Interface mutations in a minibinder designed against a JAB domain-containing protein

The target was a JAB domain-containing protein from Bacteroidota.

Target sequence: MPATNLSITKPLWKKLIKELKKRGKGIRESGAFLLGNSLKKEVTEFICYDELDPNSLDTGIIVFDGDGYIPLWKICREKGLQVLADVHTHPGNWTGQSGPDKKHPMIAQAGHLALIVPHLATKRGQLLNNIGIHEYLGDKQWRTWETVSGKFIITDK

Starting minibinder: QINAIEEVLIRIAKKLKEEAKKKGKDKDEAEELIKKVLNYLMQPPDDPIEKALKVLKEFFKFVTKD

Structure prediction before any mutation:
Amino acid sequence: MPATNLSITKPLWKKLIKELKKRGKGIRESGAFLLGNSLKKEVTEFICYDELDPNSLDTGIIVFDGDGYIPLWKICREKGLQVLADVHTHPGNWTGQSGPDKKHPMIAQAGHLALIVPHLATKRGQLLNNIGIHEYLGDKQWRTWETVSGKFIITDK
Amino acid sequence: QINAIEEVLIRIAKKLKEEAKKKGKDKDEAEELIKKVLNYLMQPPDDPIEKALKVLKEFFKFVTKD
């Protein structure tokens, strides 16, 4: 599918950042799947990785077991939602992708967005400033988008 | 709602992952295969059953090779 802009409301984004911070405990990475309507390109819900795989955050980096996709599938089917993006945190200000991030997309389908939030999501008022926006192209290839591109946007409502 | 065919395909994928572990197959590759099955079943609007079945055939070959 072609690349398209994806949106999230500001209240939902703020809720997401608060959850990522909380689960990160200031010392570890955290992450979530962003769910919504793939035709409208609107994120309407999220589910954090440790809600699907309780041990996924235990080592300080994210290790998500493939079995965790089963409850994710069930949620998506029951609610009529699709996975539109994923997000995870990095401890510092670098929001590029590591080798493992590039080699192991959470959703291995072209067009999927992977977002990276700096400072373990601990900065107050974190919006899109310094967010990594990475699009999966298939075959472990990626494209990085600038925040001013409009590839991923926060809307007032 | 939950599709009965999708549930069967998921059970097969989970069993193949268990067999891969028993046979000492590469864990990262097994994780990628089960992820692919689930990704096709979760995502719109192509024929997810047909695509998931293709991955399951690949998974079966991975588990049974050697």
């Amino acid at each position: 599918m072609p690349a398209t802009n994806l949106s999230i409301t500001k209240p939902l984004w703020k809720k997401l950042i608060k959850e990522l911070k909380k689960r990160g405990k200031g010392i570890r990475e955290s992450g979530a799947f962003l769910l919504g309507n793939s035709l409208k390109k609107e994120v309407t819900e999220f589910i954090c990785y440790d809600e699907l795989d309780p041990n996924s955050l235990d080592t300080g980096i994210i290790v998500f077991d493939g079995d965790g996709y089963i409850p994710l599938w069930k949620i998506c089917r029951e609610k009529g939602l699709q996975v539109l993006a994923d997000v995870h945190t990095h401890p510092g200000n670098w929001t590029g992708q590591s080798g493992p991030d590039k080699k192991h997309p959470m959703i291995a389908q072209a067009g999927h967005l992977a977002l990276i939030v700096p400072h373990l999501a601990t900065k107050r008022g974190q919006l899109l400033n310094n967010i990594g926006i990475h699009e999966y192209l298939g075959d472990k290839q990626w494209r990085t988008w600038e925040t001013v591109s409009g590839k991923f946007i926060i809307t007032d409502k | 709602q939950i599709n009965a065919i999708e549930e069967v395909l998921i059970r097969i994928a989970k069993k193949l992952k268990e067999e891969a572990k028993k046979k000492g197959k590469d864990k990262d590759e097994a994780e990628e295969l089960i992820k692919k099955v689930l990704n096709y079943l979760m995502q719109p609007p192509d024929d997810p059953i047909e695509k998931a079945l293709k991955v399951l055939k690949e998974f079966f070959k991975f588990v049974t090779k050697d």

All structures and effects described here were computed, not measured, with each outcome drawn from a comparison of predicted interfaces.

Step 1. The starting binder received I2R, E7W, I34Q and M42I. I2, in the N-terminal loop, and E7, in helix 1, had rested against target W73. In helix 2, I34 had touched target G66, and M42 target L72 and W73. The variant was expected to be a much weaker binder and was dropped. It could not be placed reliably on the target. Disturbed packing around W73 was a possible cause, but no single mutation could be blamed.

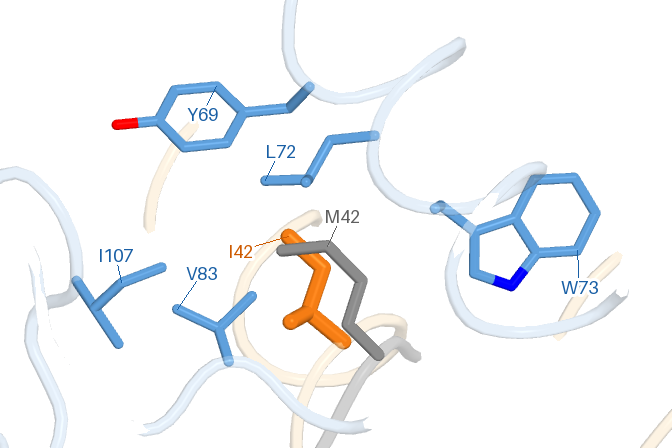
Binder mutation M42I near target L72 and W73, with the old side chain gray, the new one orange and target residues blue. Dashes in these pictures mark polar contacts in a single prediction; the text counts only contacts that most of the models share.

Step 2. I2S, E6S, E7A and K35R came next. Binder I2, E6 and E7 had all touched target W73, with E6 also hydrogen-bonding to it and pairing with target R77. Binder K35 had lain against target Y69 and bonded to the P105 backbone. A far weaker binder was predicted, and the start was retained. No dependable binding mode emerged, perhaps because the smaller side chains left W73 uncovered.

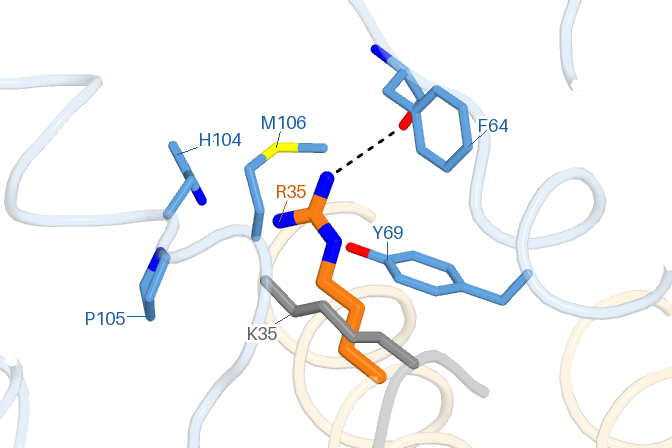
Binder mutation K35R with target Y69, H104, P105 and M106.

Step 3. I2R and K14I replaced binder residues that had contacted target W73 and I70, respectively. Expected binding was much weaker, so neither was kept. Binder I14 still met I70, but R2 found no lasting partner, and binder E32 lost its hydrogen bond to target H104. Arginine was probably a poor substitute for a hydrophobic residue beside W73.

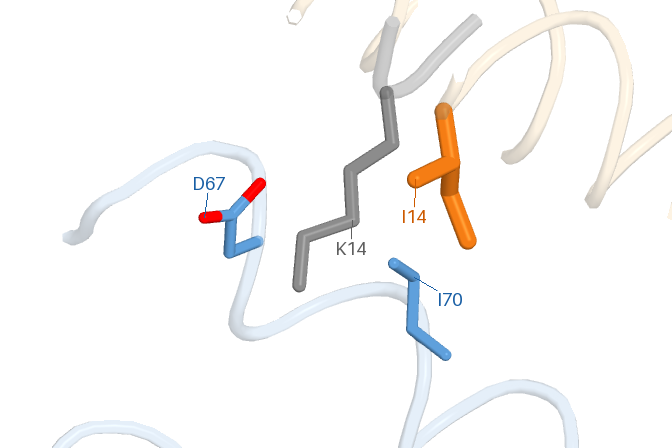
Binder mutation K14I with target D67 and I70.

Step 4. E32Y changed the helix 2 residue bonded to target H104, and P44G changed a loop proline lying against target Q82. The result was expected to be a weaker binder and was set aside. Binder Y32 reached target A108, while G44 made no consistent contact. Losing the hydrogen bond or loosening the loop could each have contributed.

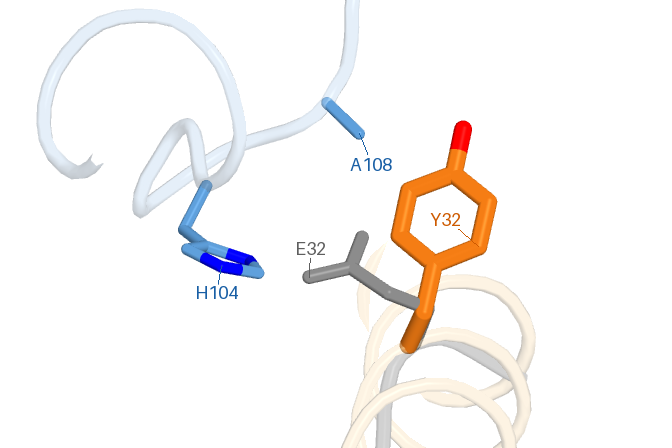
Binder mutation E32Y with target H104 and A108.

Step 5. E6L, E31S and M42W were combined. Binder E6 had engaged target W73 and R77, and M42 target L72 and W73. Binder E31 had bonded to the target G66 backbone while sitting near the like-charged D65. This design was predicted to be a far weaker binder and was discarded. Its position on the target was uncertain. Leucine could not reproduce the polar bonds of E6, and tryptophan may have crowded the site of M42.

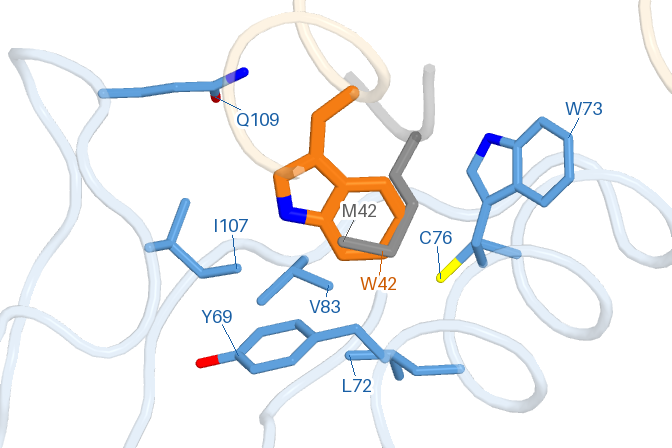
Binder mutation M42W with target Y69, L72, W73 and C76.

Step 6. The same binder positions, previously facing target W73, R77, G66 and L72, took E6W, E31A and M42V. Again the expectation was a much weaker binder, and the start remained the best design so far. No trustworthy complex was obtained. Since both larger and smaller residues at position 42 had now appeared in such variants, its shape may have mattered, although the loss of E6 could also explain these last two results.

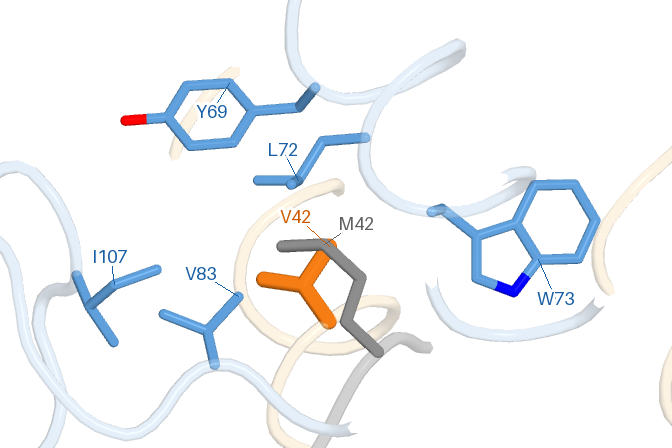
Binder mutation M42V with target Y69, L72 and W73.

Step 7. E31N, I34M and D47E were introduced. Binder E31 and I34 had met target G66, with E31 close to target D65, whereas loop residue D47 had no regular contact. The design was expected to be a stronger binder, and all three mutations were carried forward. Binder N31 bonded to the backbones of target F64 and G66, M34 reached both G66 and I70, and E47 stayed clear of the target. Better backbone bonding, broader packing and relief of charge repulsion were all plausible contributors.

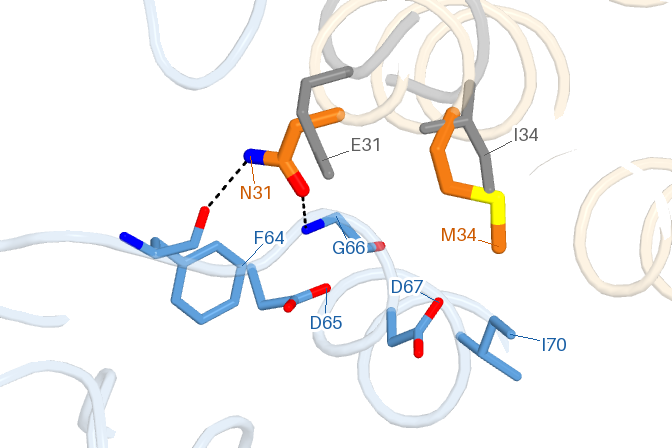
Binder mutations E31N and I34M with target F64, D65, G66 and I70.

Step 8. I2V and I10K were made in that design, where binder I2 had touched target W73, K74 and E78, and I10, in helix 1, target I70 and W73. Predicted binding became far weaker, and both were rejected. Binder V2 only grazed target R77, and binder E6 lost its hydrogen bond to W73. Binder K10 kept the old contacts but brought a positive charge near target K74, probably an unfavorable addition to a hydrophobic patch.

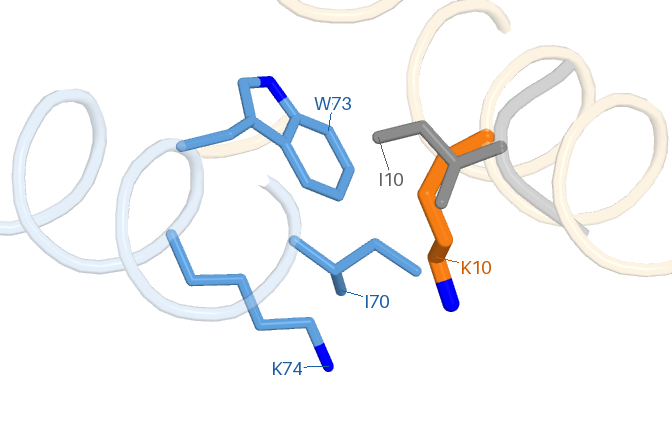
Binder mutation I10K with target I70, W73 and K74.

Step 9. This step combined E7F, K35L and Q43Y. Binder E7 had skimmed target W73, and K35 had met target Y69, M106 and the P105 backbone. Loop residue Q43 had bonded to the target V83 backbone and touched I107 and Q109. A much weaker binder was expected, so nothing was adopted. Binder F7 found no partner, and Y43 kept the V83 bond but left Q109. Binder L35 spread onto target I107 and A108 but lost the P105 bond, suggesting that extra hydrophobic contact did not make up for lost polar interactions.

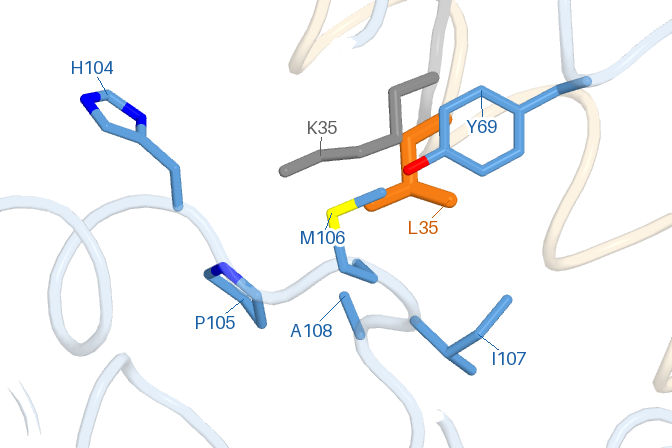
Binder mutation K35L with target Y69, P105, M106, I107 and A108.

Step 10. I10V shortened the binder residue against target I70 and W73, and P44D replaced the proline beside target Q82. The pair gave what was expected to be a stronger binder, which became the best design so far. Binder V10 retained both partners, D44 lightly brushed target Q109, and Q43 gained packing against target V83. Because other contacts were lost, including that of binder M34 with I70, the gain had no clear structural explanation.

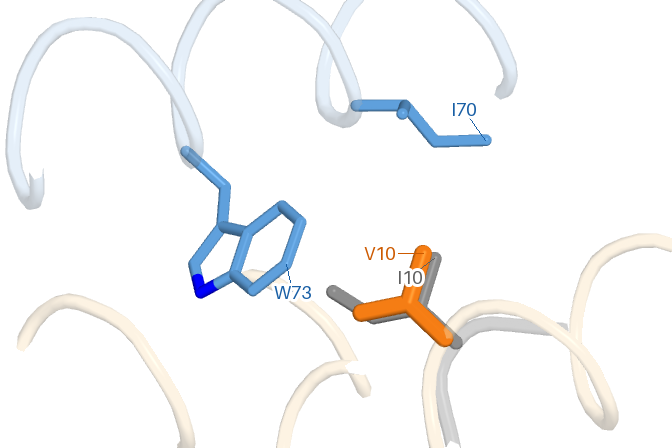
Binder mutation I10V with target I70 and W73.

Step 11. V10I, K35N, L38V and L41M followed. Binder V10 had touched target I70 and W73, K35 target Y69 and P105, and L38 target Y69 and W73. The backbone of binder L41 had bonded to target R77. Together they were predicted to make a far weaker binder and were not retained. Each new residue kept those partners, and N35 added a hydrogen bond to Y69, so the contacts did not account for the decline.

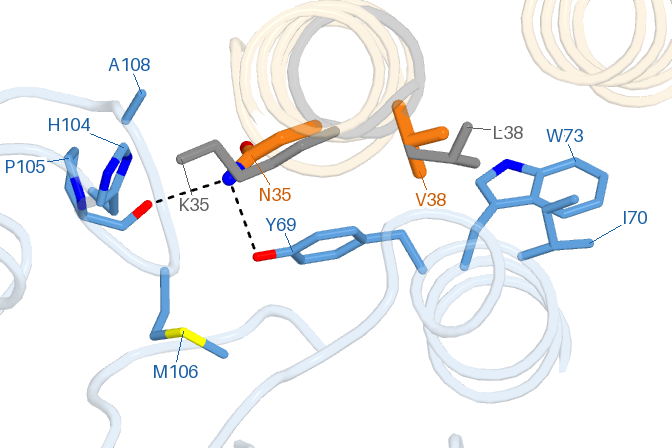
Binder mutations K35N and L38V with target Y69, W73 and P105.

Step 12. E6A, K17L and K35R altered three charged binder residues. E6 had bonded to target W73 and R77, K17 in helix 1 had formed salt bridges with target D65 and D67, and K35 had met target Y69 and P105. The variant was expected to be a weaker binder and was abandoned. Binder R35 preserved its contacts, and L17 lay against target G66 and D67 while binder K21 took over the salt bridges. Nothing replaced the bonds of E6, as A6 hardly reached W73, making this the likeliest cost.

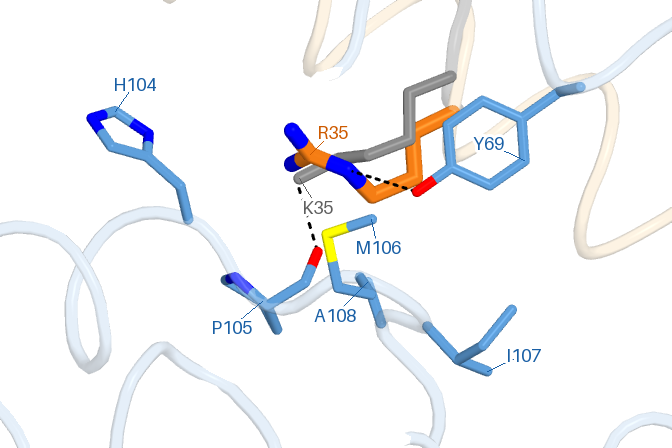
Binder mutation K35R with target Y69, P105 and M106.

Step 13. Q1G, K36N, N39M and P45V were applied. Binder Q1 and K36 had lacked regular contacts, and P45 had grazed target Q109. N39, in helix 2, had touched target I107 and bonded to the A108 backbone. The prediction was a stronger binder, and all four were kept. Binder M39 lay across target I107, A108 and Q109, the G1 backbone bonded to target R77, and binder D44 gained a hydrogen bond to target S38. Binder N36 and V45 made only marginal contact. Methionine's long, flexible side chain plausibly suited this loop, though its effect was not isolated.

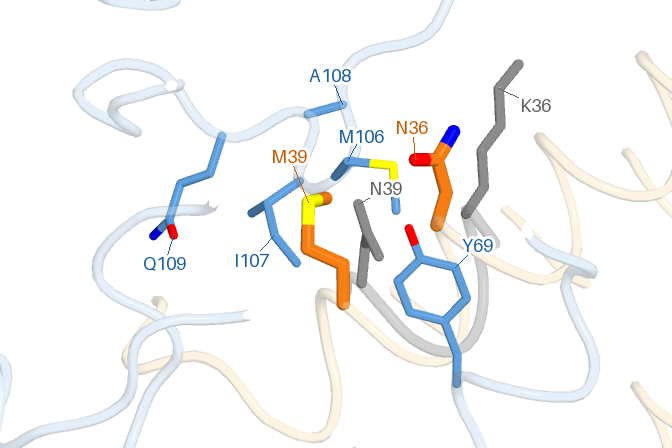
Binder mutations N39M and K36N with target I107, A108 and Q109.

Step 14. The mutations were N31D, E32A, L38A and V45L. Binder N31 had bonded to target G66, L38 had touched target Y69 and W73, V45 had skimmed target Q109, and E32 no longer had a partner. Expected binding was about unchanged, and the step 13 design stood. Binder A38 kept only Y69, while A32 and L45 added nothing. Binder D31 preserved the G66 bond but put a negative charge near target D65, perhaps offset by a new salt bridge from binder K27 to D65.

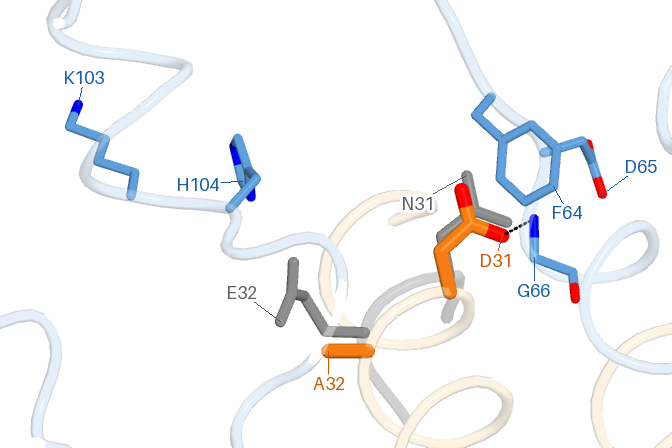
Binder mutations N31D and E32A with target D65, G66 and H104.

Step 15. V10G removed the binder side chain against target I70 and W73, and N31H replaced the one bonded to target G66. This was expected to be a much weaker binder and was dropped. The complex could not be modelled with confidence. Glycine may have left a gap and destabilized helix 1, or histidine may have fitted poorly against the target backbone.

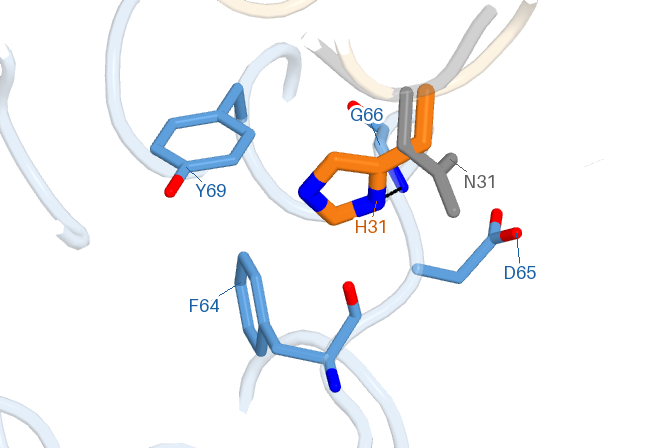
Binder mutation N31H with target F64, D65 and G66.

Step 16. K17L, N31D and D44E were tested together. Binder K17 had paired with target D65 and D67, N31 had bonded to target G66, and D44 had engaged target S38 and Q82. Neither a stronger nor a weaker binder was expected, so the best design so far was unchanged. Binder L17 touched D67, D31 kept the G66 bond, and E44 retained only Q82. Binder K21 and K27 formed salt bridges with D67 and D65, respectively, apparently standing in for K17.

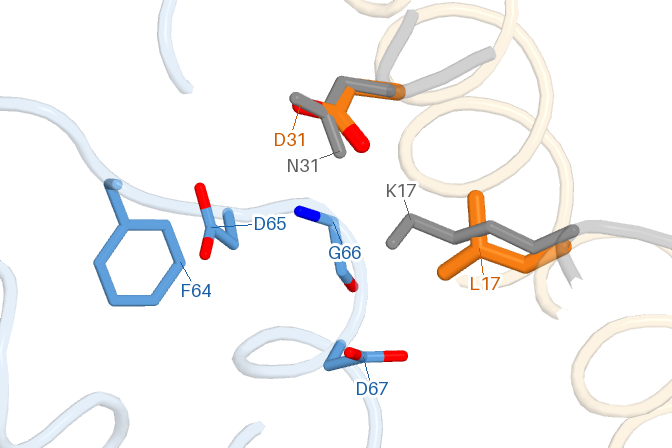
Binder mutations K17L and N31D with target D65, G66 and D67.

Step 17. I2T, E32L, L41F and D44P were introduced. Binder I2 had touched target W73, K74 and R77, L41 had brushed W73 and R77, D44 had met target S38 and Q82, and E32 had been free. A weaker binder was predicted, and the set was rejected. Binder F41 settled against W73 and L32 remained free, but T2 kept only R77 and binder G1 lost its bond to that residue. Binder P44 touched S38 without hydrogen-bonding. A looser N-terminus or the lost S38 bond may have been responsible.

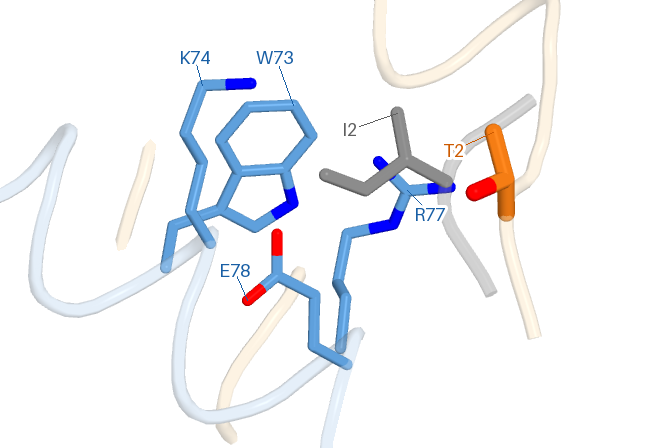
Binder mutation I2T with target W73, K74 and R77.

Step 18. I2L and M34K changed binder residues that had contacted target W73, K74 and R77, and target G66 and I70, respectively. The outcome was expected to be a far weaker binder and was not kept. Binder L2 lost K74, while K34 kept its partners and added a salt bridge to target D67. The contacts alone did not explain so large a drop, although partly burying a charge beside I70 may have cost more than the bridge returned.

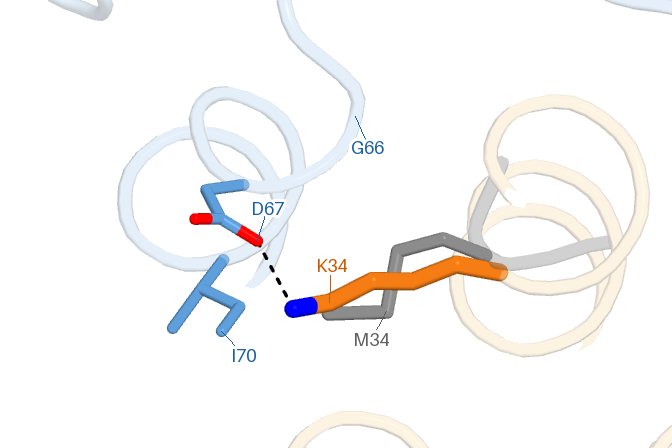
Binder mutation M34K with target G66, D67 and I70.

The best design overall was that of step 13, carrying Q1G, I10V, E31N, I34M, K36N, N39M, P44D, P45V and D47E. Its interface was modelled with confidence, and it was expected to be a much stronger binder than the start.

Final sequence: GINAIEEVLVRIAKKLKEEAKKKGKDKDEANELMKNVLMYLMQDVDEPIEKALKVLKEFFKFVTKD

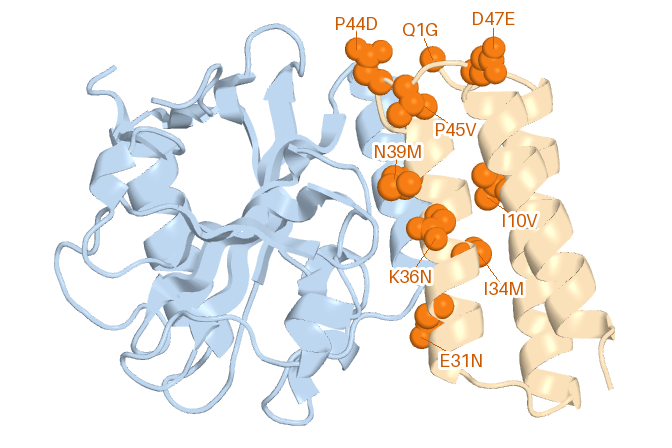
The final complex, with the target pale blue, the binder pale orange and side chains that differ from the start shown as orange spheres.

The predictions favored hydrophobic cover for the target helix bearing Y69, I70 and W73: isoleucine at binder position 2, valine at 10 and methionine at 34 and 42, supported by a more tolerant L38. Methionine at 39 suited the target loop from I107 to Q109. Around this core they favored polar anchors, namely binder E6 for target W73 and R77, N31 (or aspartate) for the G66 backbone, K35 for Y69 and the P105 backbone, and Q43 for the V83 backbone. Target D65 and D67 were best met by a nearby binder lysine, not necessarily K17, whereas binder positions 32 and 45 appeared to matter little.

The changes to avoid, on these predictions, were lysine at binder position 10 or 34, glycine at 10, and replacement of I2, E6, K35 or M42. Every variant containing one of these was expected to be a weaker binder, even when it gained contacts. Because mutations were always made in groups, these preferences remained inferences about individual positions.